# Varying a nanobody against an antibiotic biosynthesis monooxygenase

Target sequence: MSDERVEMTAFITAKPGKEVEIKAALNKLVAETVKEPGCILFRILEDLENPGRFVLWEIFQNRDALRVHMEKEHTRDYFSLGLTAGTQVMKLKTV

Starting nanobody: DVQLVESGGGLVQAGGSLRLSCAASGFISDYDILYWGRQAPGKGREWVSDITLNKGYTYYASSVKGRFTISRDNAKNTLYLQMNNLKPEDTALYYCVKRGYDYYAEYDVWGQGTQVTVSS

Predicted structure:
Amino acid sequence: MSDERVEMTAFITAKPGKEVEIKAALNKLVAETVKEPGCILFRILEDLENPGRFVLWEIFQNRDALRVHMEKEHTRDYFSLGLTAGTQVMKLKTV
Amino acid sequence: DVQLVESGGGLVQAGGSLRLSCAASGFISDYDILYWGRQAPGKGREWVSDITLNKGYTYYASSVKGRFTISRDNAKNTLYLQMNNLKPEDTALYYCVKRGYDYYAEYDVWGQGTQVTVSS
């Protein structure tokens, strides 16, 4: 069965007092993720009006590429730091 | 299925101490987060403290920092909250919570809670 590209946006809120740390962790996550063969796009942006809130825009070649990304040490390290107060995800498709 | 069972709540005078326990059963991934939340009467839920399962990093809400200590017994899959210098405003139903992830999407599993009542 043909796999389609996987696109999503994650809305990330830092824990109070962890805003500098999460920015560093997200930048490291981006730097490593863009090296993955299955990664098409992986960008982090900060909300100008609400510092400590971020938008992560990500596109992977297919569901298997996303699964591989979730198993990478750099991804596991990000989650294991426990720096988020919340993350909400919007799954996307091209219009 | 993950089940979370809290115990150790009770009535205590201001300045006293309590230790809460949460027995967790079922599968918990190494990057899930276990945390204590609380809900005082007529108020919303509050994130009190958490601990990361992989590295053991801890976080505390400012209202409890220096008074509460979160810890975990990995062998028993049990989460603890040592509460010292309790104040009447700490009166709440305390929940043990597991935050899991489906890829980047997060979801919480809640215990039923244990009541802590601090008299002045």
């Amino acid at each position: 069965m043909s796999d389609e590209r996987v696109e999503m946006t994650a809305f990330i809120t830092a824990k109070p007092g962890k805003e500098v740390e999460i920015k560093a962790a997200l930048n490291k996550l981006v730097a490593e993720t863009v090296k993955e063969p299955g990664c098409i796009l992986f960008r982090i942006l900060e909300d100008l009006e609400n510092p400590g809130r971020f938008v992560l825009w990500e596109i992977f070649q297919n569901r298997d590429a996303l699964r591989v990304h979730m198993e990478k040490e750099h991804t596991r390290d990000y989650f294991s730091l426990g720096l988020t107060a919340g993350t909400q995800v919007m799954k996307l498709k091209t219009v | 299925d993950v089940q979370l069972v809290e115990s150790g709540g009770g009535l205590v005078q201001a300045g006293g101490s309590l230790r809460l326990s949460c027995a967790a059963s079922g599968f918990i991934s190494d990057y899930d987060i276990l945390y204590w939340g609380r809900q005082a009467p007529g108020k919303g839920r509050e994130w009190v403290s958490d601990i990361t399962l992989n590295k053991g990093y801890t976080y505390y809400a400012s209202s409890v920092k220096g008074r509460f200590t979160i810890s975990r017994d990995n062998a028993k899959n049990t989460l603890y909250l040592q509460m010292n210098n309790l104040k009447p405003e700490d009166t709440a139903l305390y929940y043990c919570v597991k935050r899991g992830y489906d890829y980047y999407a997060e979801y919480d599993v809640w215990g039923q809670g244990t009541q802590v009542t601090v008299s002045s």

The target was an antibiotic biosynthesis monooxygenase from Cystobacterineae, or possibly one domain of it. The site combined a helical surface, including target His69, Met70 and Arg76 through Leu81, with neighbouring strands and loops. The nanobody's first two binding loops, CDR1 and CDR2, lay mainly against the helical part, while CDR3 also reached the strands.

All structures and changes in binding described here were computed, and none was measured. Residues are numbered sequentially along each chain, not by an antibody scheme. Each variant was made from the baseline, the best design up to that point, and compared with it.

## 1. Tyr59 to Phe

Replacing Tyr59 with Phe in CDR2 left computed binding about the same. Both rings rested on target Lys15, and Phe also reached Lys18 and Gly82. The hydroxyl seemed to matter little at this stage, and the baseline kept Tyr59.

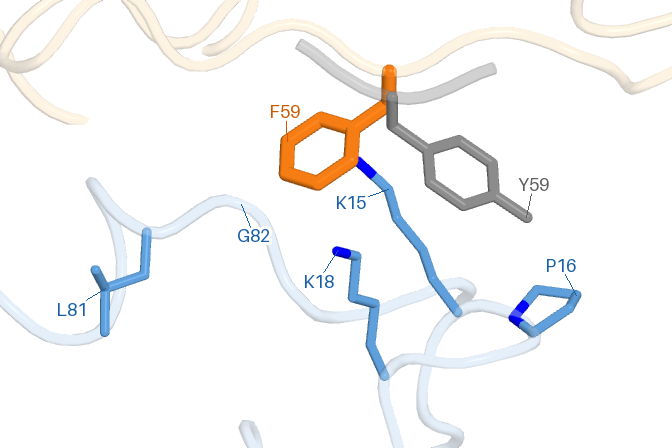
Tyr59 to Phe near target Lys15, Lys18 and Gly82, with the old side chain gray, the new one orange and target residues blue. Throughout, dashed lines are the polar contacts of just the one model drawn; a bond that most other predictions lack is treated as absent in the text.

## 2. Lys55 to Phe

With Lys55 changed to Phe in CDR2, computed binding went up. Lysine had only grazed target Ser80, whereas the ring lay against both Ser80 and Leu81. A broad nonpolar face probably suited the leucine better than a flexible, charged chain did. Phe55 entered the baseline.

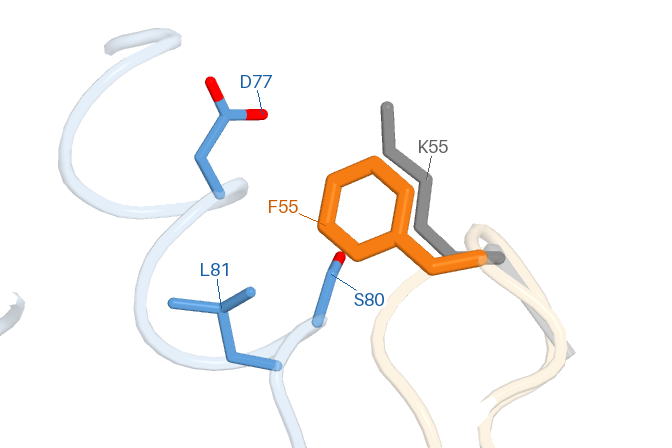
Lys55 to Phe beside target Asp77, Ser80 and Leu81.

## 3. Tyr103 to Gly

The CDR3 replacement Tyr103 to Gly made no appreciable difference in silico. Tyrosine had covered target Leu66, Arg67 and Met70, while glycine merely brushed Met70 and Phe79. Binder Tyr104 gained a contact with target Leu29. The ring at 103 appeared dispensable despite its contacts, but the baseline stayed unchanged.

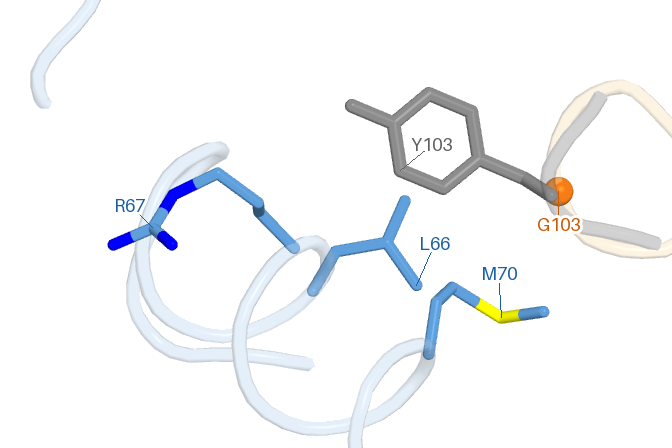
Tyr103 to Gly with target Leu66, Arg67 and Met70.

## 4. Asn54 to Lys

Computed binding rose sharply when Asn54 in CDR2 became Lys. The lysine preserved the contact with target Ser80 and added salt bridges to Glu73 and Asp77. Its length and positive charge probably matched this acidic side of the helix.

Nearby, binder Phe55 gained contact with target Asp77, and binder Thr52 and Tyr59 formed hydrogen bonds to the target backbone at Ser80 and Leu81, respectively. Lys54 was carried forward alongside Phe55.

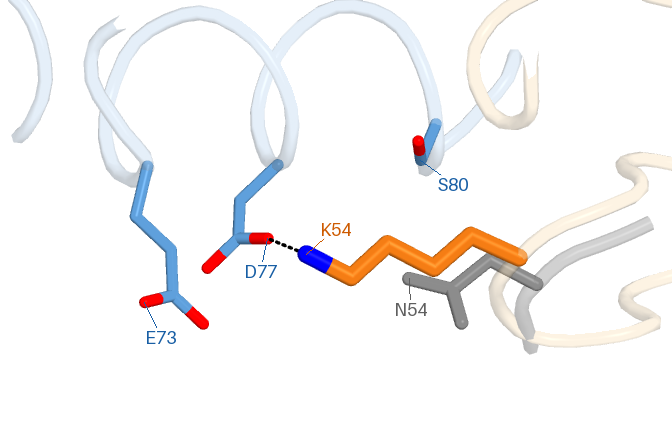
Asn54 to Lys with target Glu73, Asp77 and Ser80.

## 5. Phe55 to Lys and Tyr101 to Arg

A variant combining Phe55 to Lys with Tyr101 to Arg in CDR3 greatly underperformed the baseline in silico. Packing against target Asp77, Ser80 and Leu81 dwindled to a glancing touch between binder Lys55 and Ser80. Arg101 still met target Phe79, as tyrosine had, but binder Asp30 lost its salt bridge to target Arg76. Removing Phe55 probably contributed, as variant 2 suggested, although the arginine's share was unresolved.

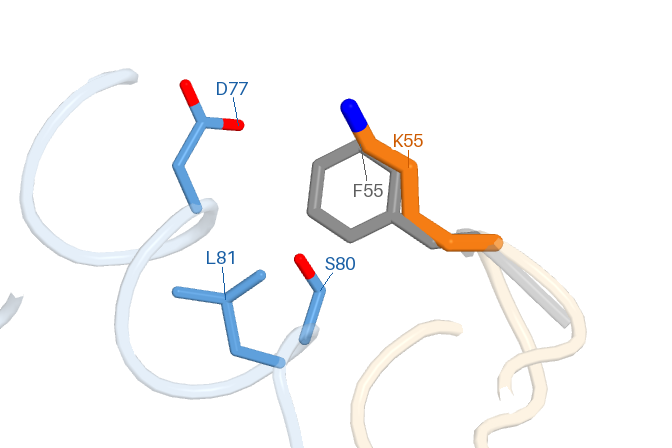
Phe55 to Lys beside target Asp77, Ser80 and Leu81.

## 6. Tyr104 to Gln

Changing Tyr104 to Gln in CDR3 sent computed binding far down. The tyrosine had nestled among target Phe42, Leu56, Glu58, His69, Met70 and Phe79, with a hydrogen bond to His69. Glutamine only skimmed target Lys91. The nanobody shifted, breaking the links from its Asp30 to target Arg76 and from its Arg99 to the backbone of target Ala85. This suggested that the ring anchored CDR3 between helix and strands, in a largely nonpolar pocket ill suited to a polar amide.

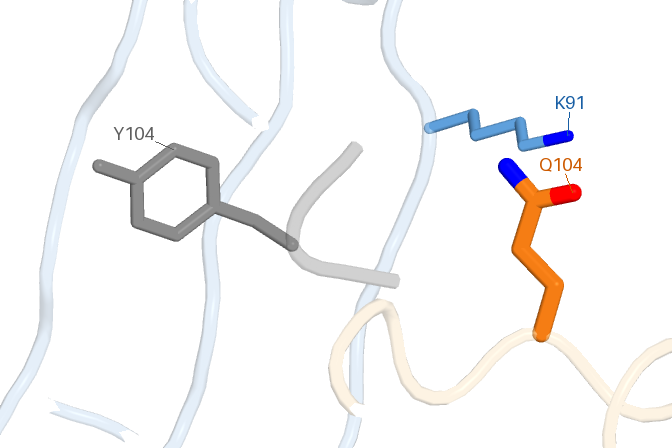
Tyr104 to Gln near target Lys91, with the old binder laid onto the new pose.

## 7. Tyr104 to Ser and Glu106 to Tyr

Together, Tyr104 to Ser and Glu106 to Tyr underperformed by a wide margin in silico. Serine gave up the pocket contacts and scarcely reached target Val89 and Lys91. Tyr106 still lay against target Thr87 but lacked the glutamate's hydrogen bond to that backbone and its contact with Gly86. The salt bridge from binder Asp30 also disappeared. Losing the anchor was a plausible cause, though either replacement could have done harm.

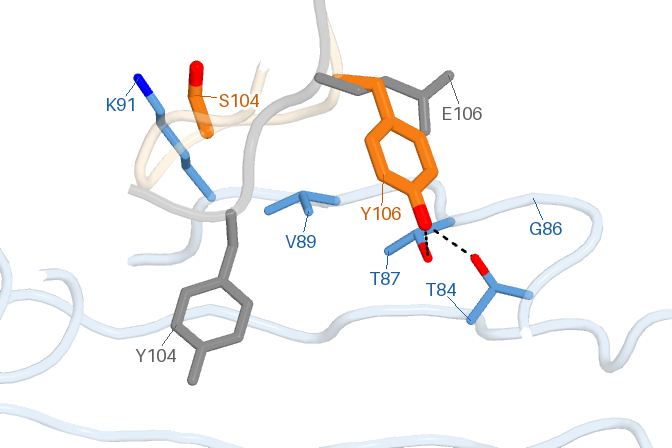
Tyr104 to Ser and Glu106 to Tyr near target Thr87, Val89 and Lys91, with the old binder laid onto the new pose.

## 8. Thr52 to Asn and Phe55 to Lys

Computed binding fell steeply with Thr52 to Asn and Phe55 to Lys, both in CDR2. Asparagine retained threonine's hydrogen bond to the backbone of target Ser80 but not its packing, and Lys55 touched only target Leu81. Binder Lys54 and Asp30 lost their salt bridges to target Asp77 and Arg76. New contacts from binder Ile33 and Glu106 evidently could not offset this wider disturbance.

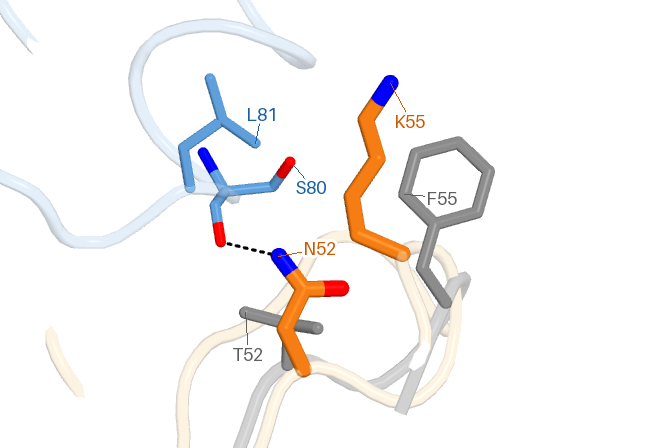
Thr52 to Asn and Phe55 to Lys near target Ser80 and Leu81, with the old binder laid onto the new pose.

## 9. Lys54 to His and Tyr104 to Phe

The variant carrying Lys54 to His and Tyr104 to Phe strongly underperformed in silico. Histidine stayed against target Ser80 without forming salt bridges. Phe104 kept much of the pocket packing but lost target Phe42 and His69, including the hydrogen bond. Both replacements thus removed polar interactions, and this variant could not separate their costs.

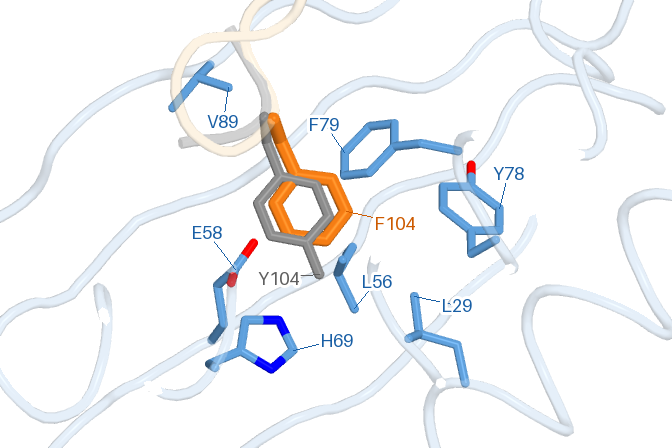
Tyr104 to Phe among target Leu56, Glu58, His69 and Phe79.

## 10. Asp102 to Glu and Tyr103 to Gly

Pairing Asp102 to Glu with Tyr103 to Gly in CDR3 gave a variant that outperformed the baseline in silico. Neither acid at 102 made a lasting contact with the target. Glycine traded the ring's packing on target Leu66 and Met70 for faint contact with Met70 and Phe79. The contacts did not explain the gain, and glycine alone had been neutral on an earlier baseline. Both replacements were carried forward.

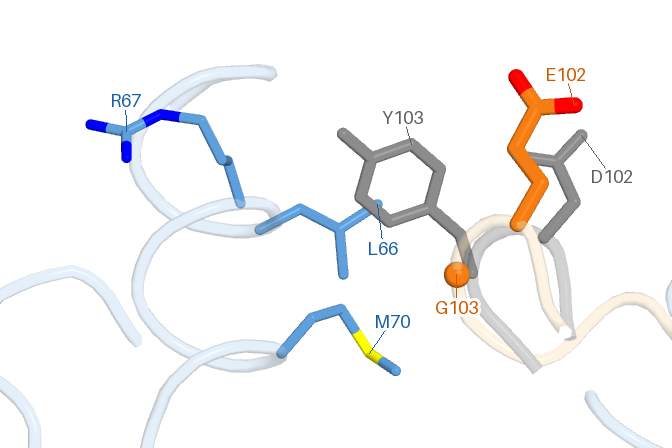
Asp102 to Glu and Tyr103 to Gly with target Leu66, Arg67 and Met70.

## 11. Tyr31 to Leu and Phe55 to Ser

When Tyr31 to Leu in CDR1 accompanied Phe55 to Ser, computed binding went down. Leucine kept the contacts with target Arg76 and Phe79 and added Ser80. Serine exchanged the ring's packing for a hydrogen bond to the Ser80 backbone. Meanwhile, binder Thr52 let go of Ser80, and binder Lys54 lost its bridge to target Asp77. The new contacts apparently did not make up for these CDR2 losses.

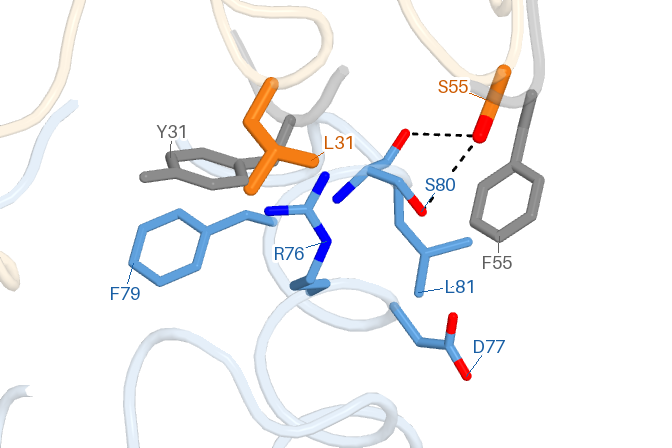
Tyr31 to Leu and Phe55 to Ser near target Arg76, Phe79, Ser80 and Leu81.

## 12. Phe55 to Leu

On its own, Phe55 to Leu drove computed binding sharply down. Leucine reached target Ser80 but no longer Asp77 or Leu81, and binder Thr52 lost its hydrogen bond to the target backbone. Nonpolar character alone therefore seemed insufficient. The position probably needed the reach and flat face of the ring.

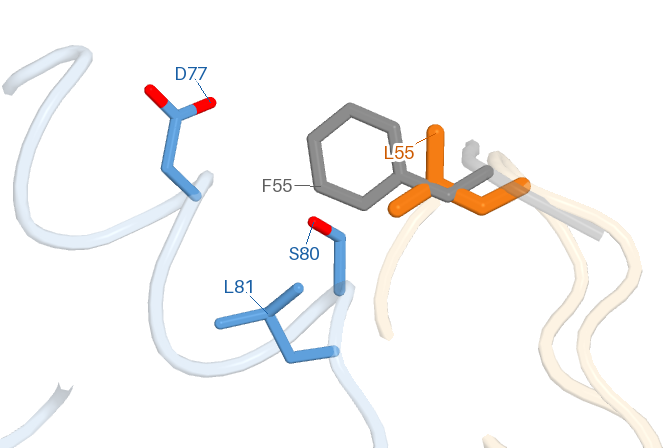
Phe55 to Leu beside target Asp77, Ser80 and Leu81.

## 13. Phe55 to Ser and Tyr59 to Val

The combination of Phe55 to Ser and Tyr59 to Val underperformed severely in silico. In the baseline, Phe55 had covered the helix, while Tyr59 had met target Lys15, Lys18 and Gly82 and hydrogen-bonded to the Leu81 backbone. Smaller side chains may have been unable to span these surfaces, but the variant could not be placed reliably, so its contacts were unknown.

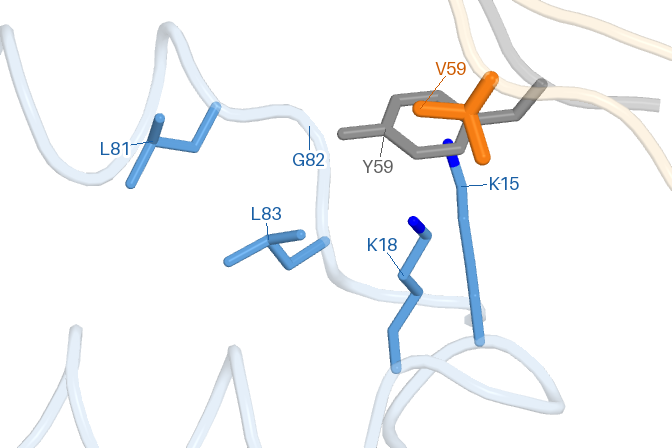
Tyr59 to Val with target Lys15, Lys18, Leu81 and Gly82.

## 14. Asp30 to Glu and Phe55 to Gly

Computed binding dropped a long way with Asp30 to Glu in CDR1 and Phe55 to Gly. Despite its unchanged charge, Glu30 replaced the salt bridge to target Arg76 with only marginal contact, although binder Tyr31 gained a hydrogen bond to that arginine. Gly55 kept none of the ring's packing. The result fitted the other losses of Phe55 without establishing the cost of Glu30.

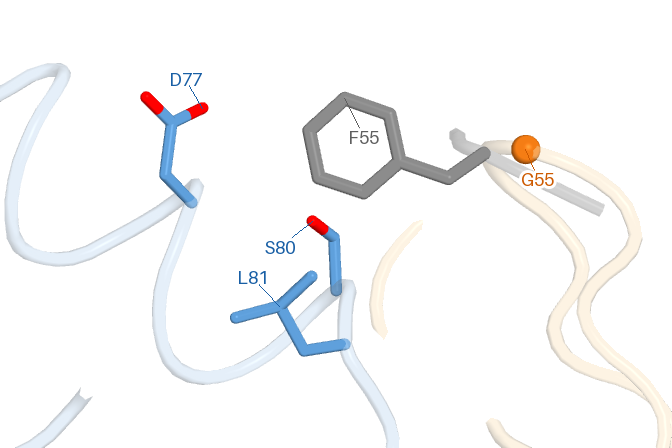
Phe55 to Gly beside target Asp77, Ser80 and Leu81.

## 15. Lys54 to His

Tested alone, Lys54 to His heavily underperformed the baseline in silico. Contact with target Ser80 survived, but the salt bridge to Asp77 did not. Binder Tyr59 also lost its hold on target Leu81 and Gly82, bonding instead to the Pro16 backbone. Like the original asparagine, histidine is shorter than lysine and usually uncharged, which probably made it a poor partner for the aspartate.

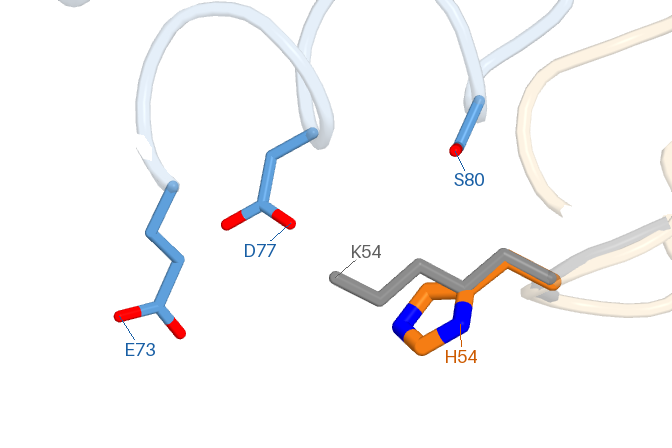
Lys54 to His with target Glu73, Asp77 and Ser80.

## 16. Tyr101 to Gln and Tyr104 to Lys

With Tyr101 to Gln and Tyr104 to Lys, computed binding went down steeply. Both rings had rested on target Phe79, and Tyr104 had occupied the pocket. No trustworthy arrangement of the complex emerged, so new contacts could not be assigned. Polar and charged chains were probably poor substitutes on this largely nonpolar surface.

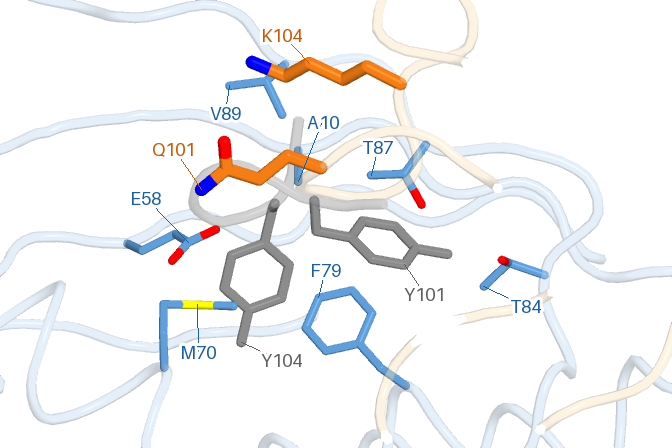
Tyr101 to Gln and Tyr104 to Lys near target Glu58, Met70 and Phe79, with the variant laid onto the earlier design's pose.

## 17. Gly103 to Trp

The Gly103 to Trp variant underperformed in silico. Tryptophan settled against target Leu66, in place of glycine's light contacts with Met70 and Phe79. The added packing did not explain the decline, although such a bulky residue may have restricted the loop's shape. Gly103 was retained.

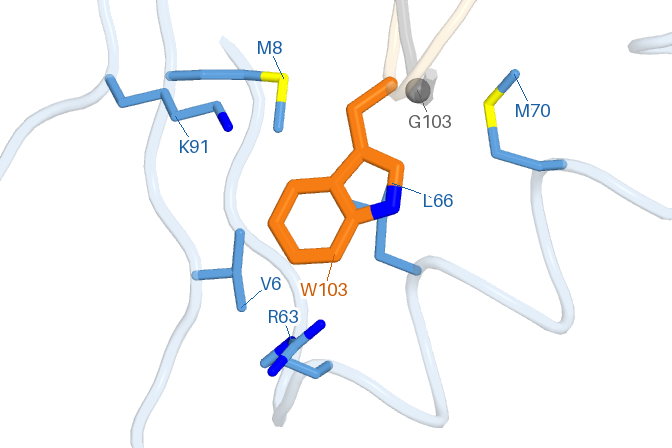
Gly103 to Trp near target Arg63, Leu66 and Met70.

## The resulting design

Variant 10 was the best overall and far outperformed the starting nanobody in silico. It carried Asn54 to Lys, Lys55 to Phe, Asp102 to Glu and Tyr103 to Gly.

Final sequence: DVQLVESGGGLVQAGGSLRLSCAASGFISDYDILYWGRQAPGKGREWVSDITLKFGYTYYASSVKGRFTISRDNAKNTLYLQMNNLKPEDTALYYCVKRGYEGYAEYDVWGQGTQVTVSS

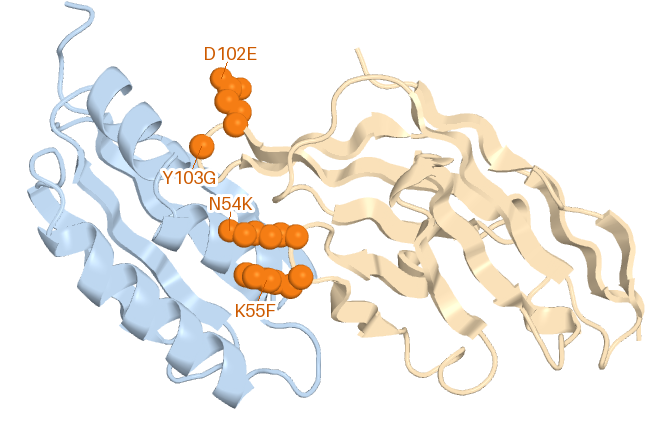
The final complex, with the target pale blue, the binder pale orange and side chains that differ from the start as orange spheres.

## What the target wanted from a binder

The predictions favored three binder side chains most clearly: a long, positive Lys54 facing target Asp77, an aromatic Phe55 across target Ser80 and Leu81, and Tyr104 filling the pocket beside target His69. They also favored Glu102 and Gly103 as a pair, for reasons the contacts did not reveal.

The modelled interface drew further support from binder Asp30 and Asp50, paired with target Arg76 and Lys15, and from binder Tyr31 and Tyr101 on target Phe79. Binder Thr52, Tyr59, Arg99 and Glu106 supplied hydrogen bonds to the target backbone. Most of these supporting residues were never varied alone, so their requirements were less certain.

The predictions argued against histidine at 54, small or flexible substitutes for the ring at 55 (even leucine), nonaromatic polar residues at 104 and tryptophan at 103.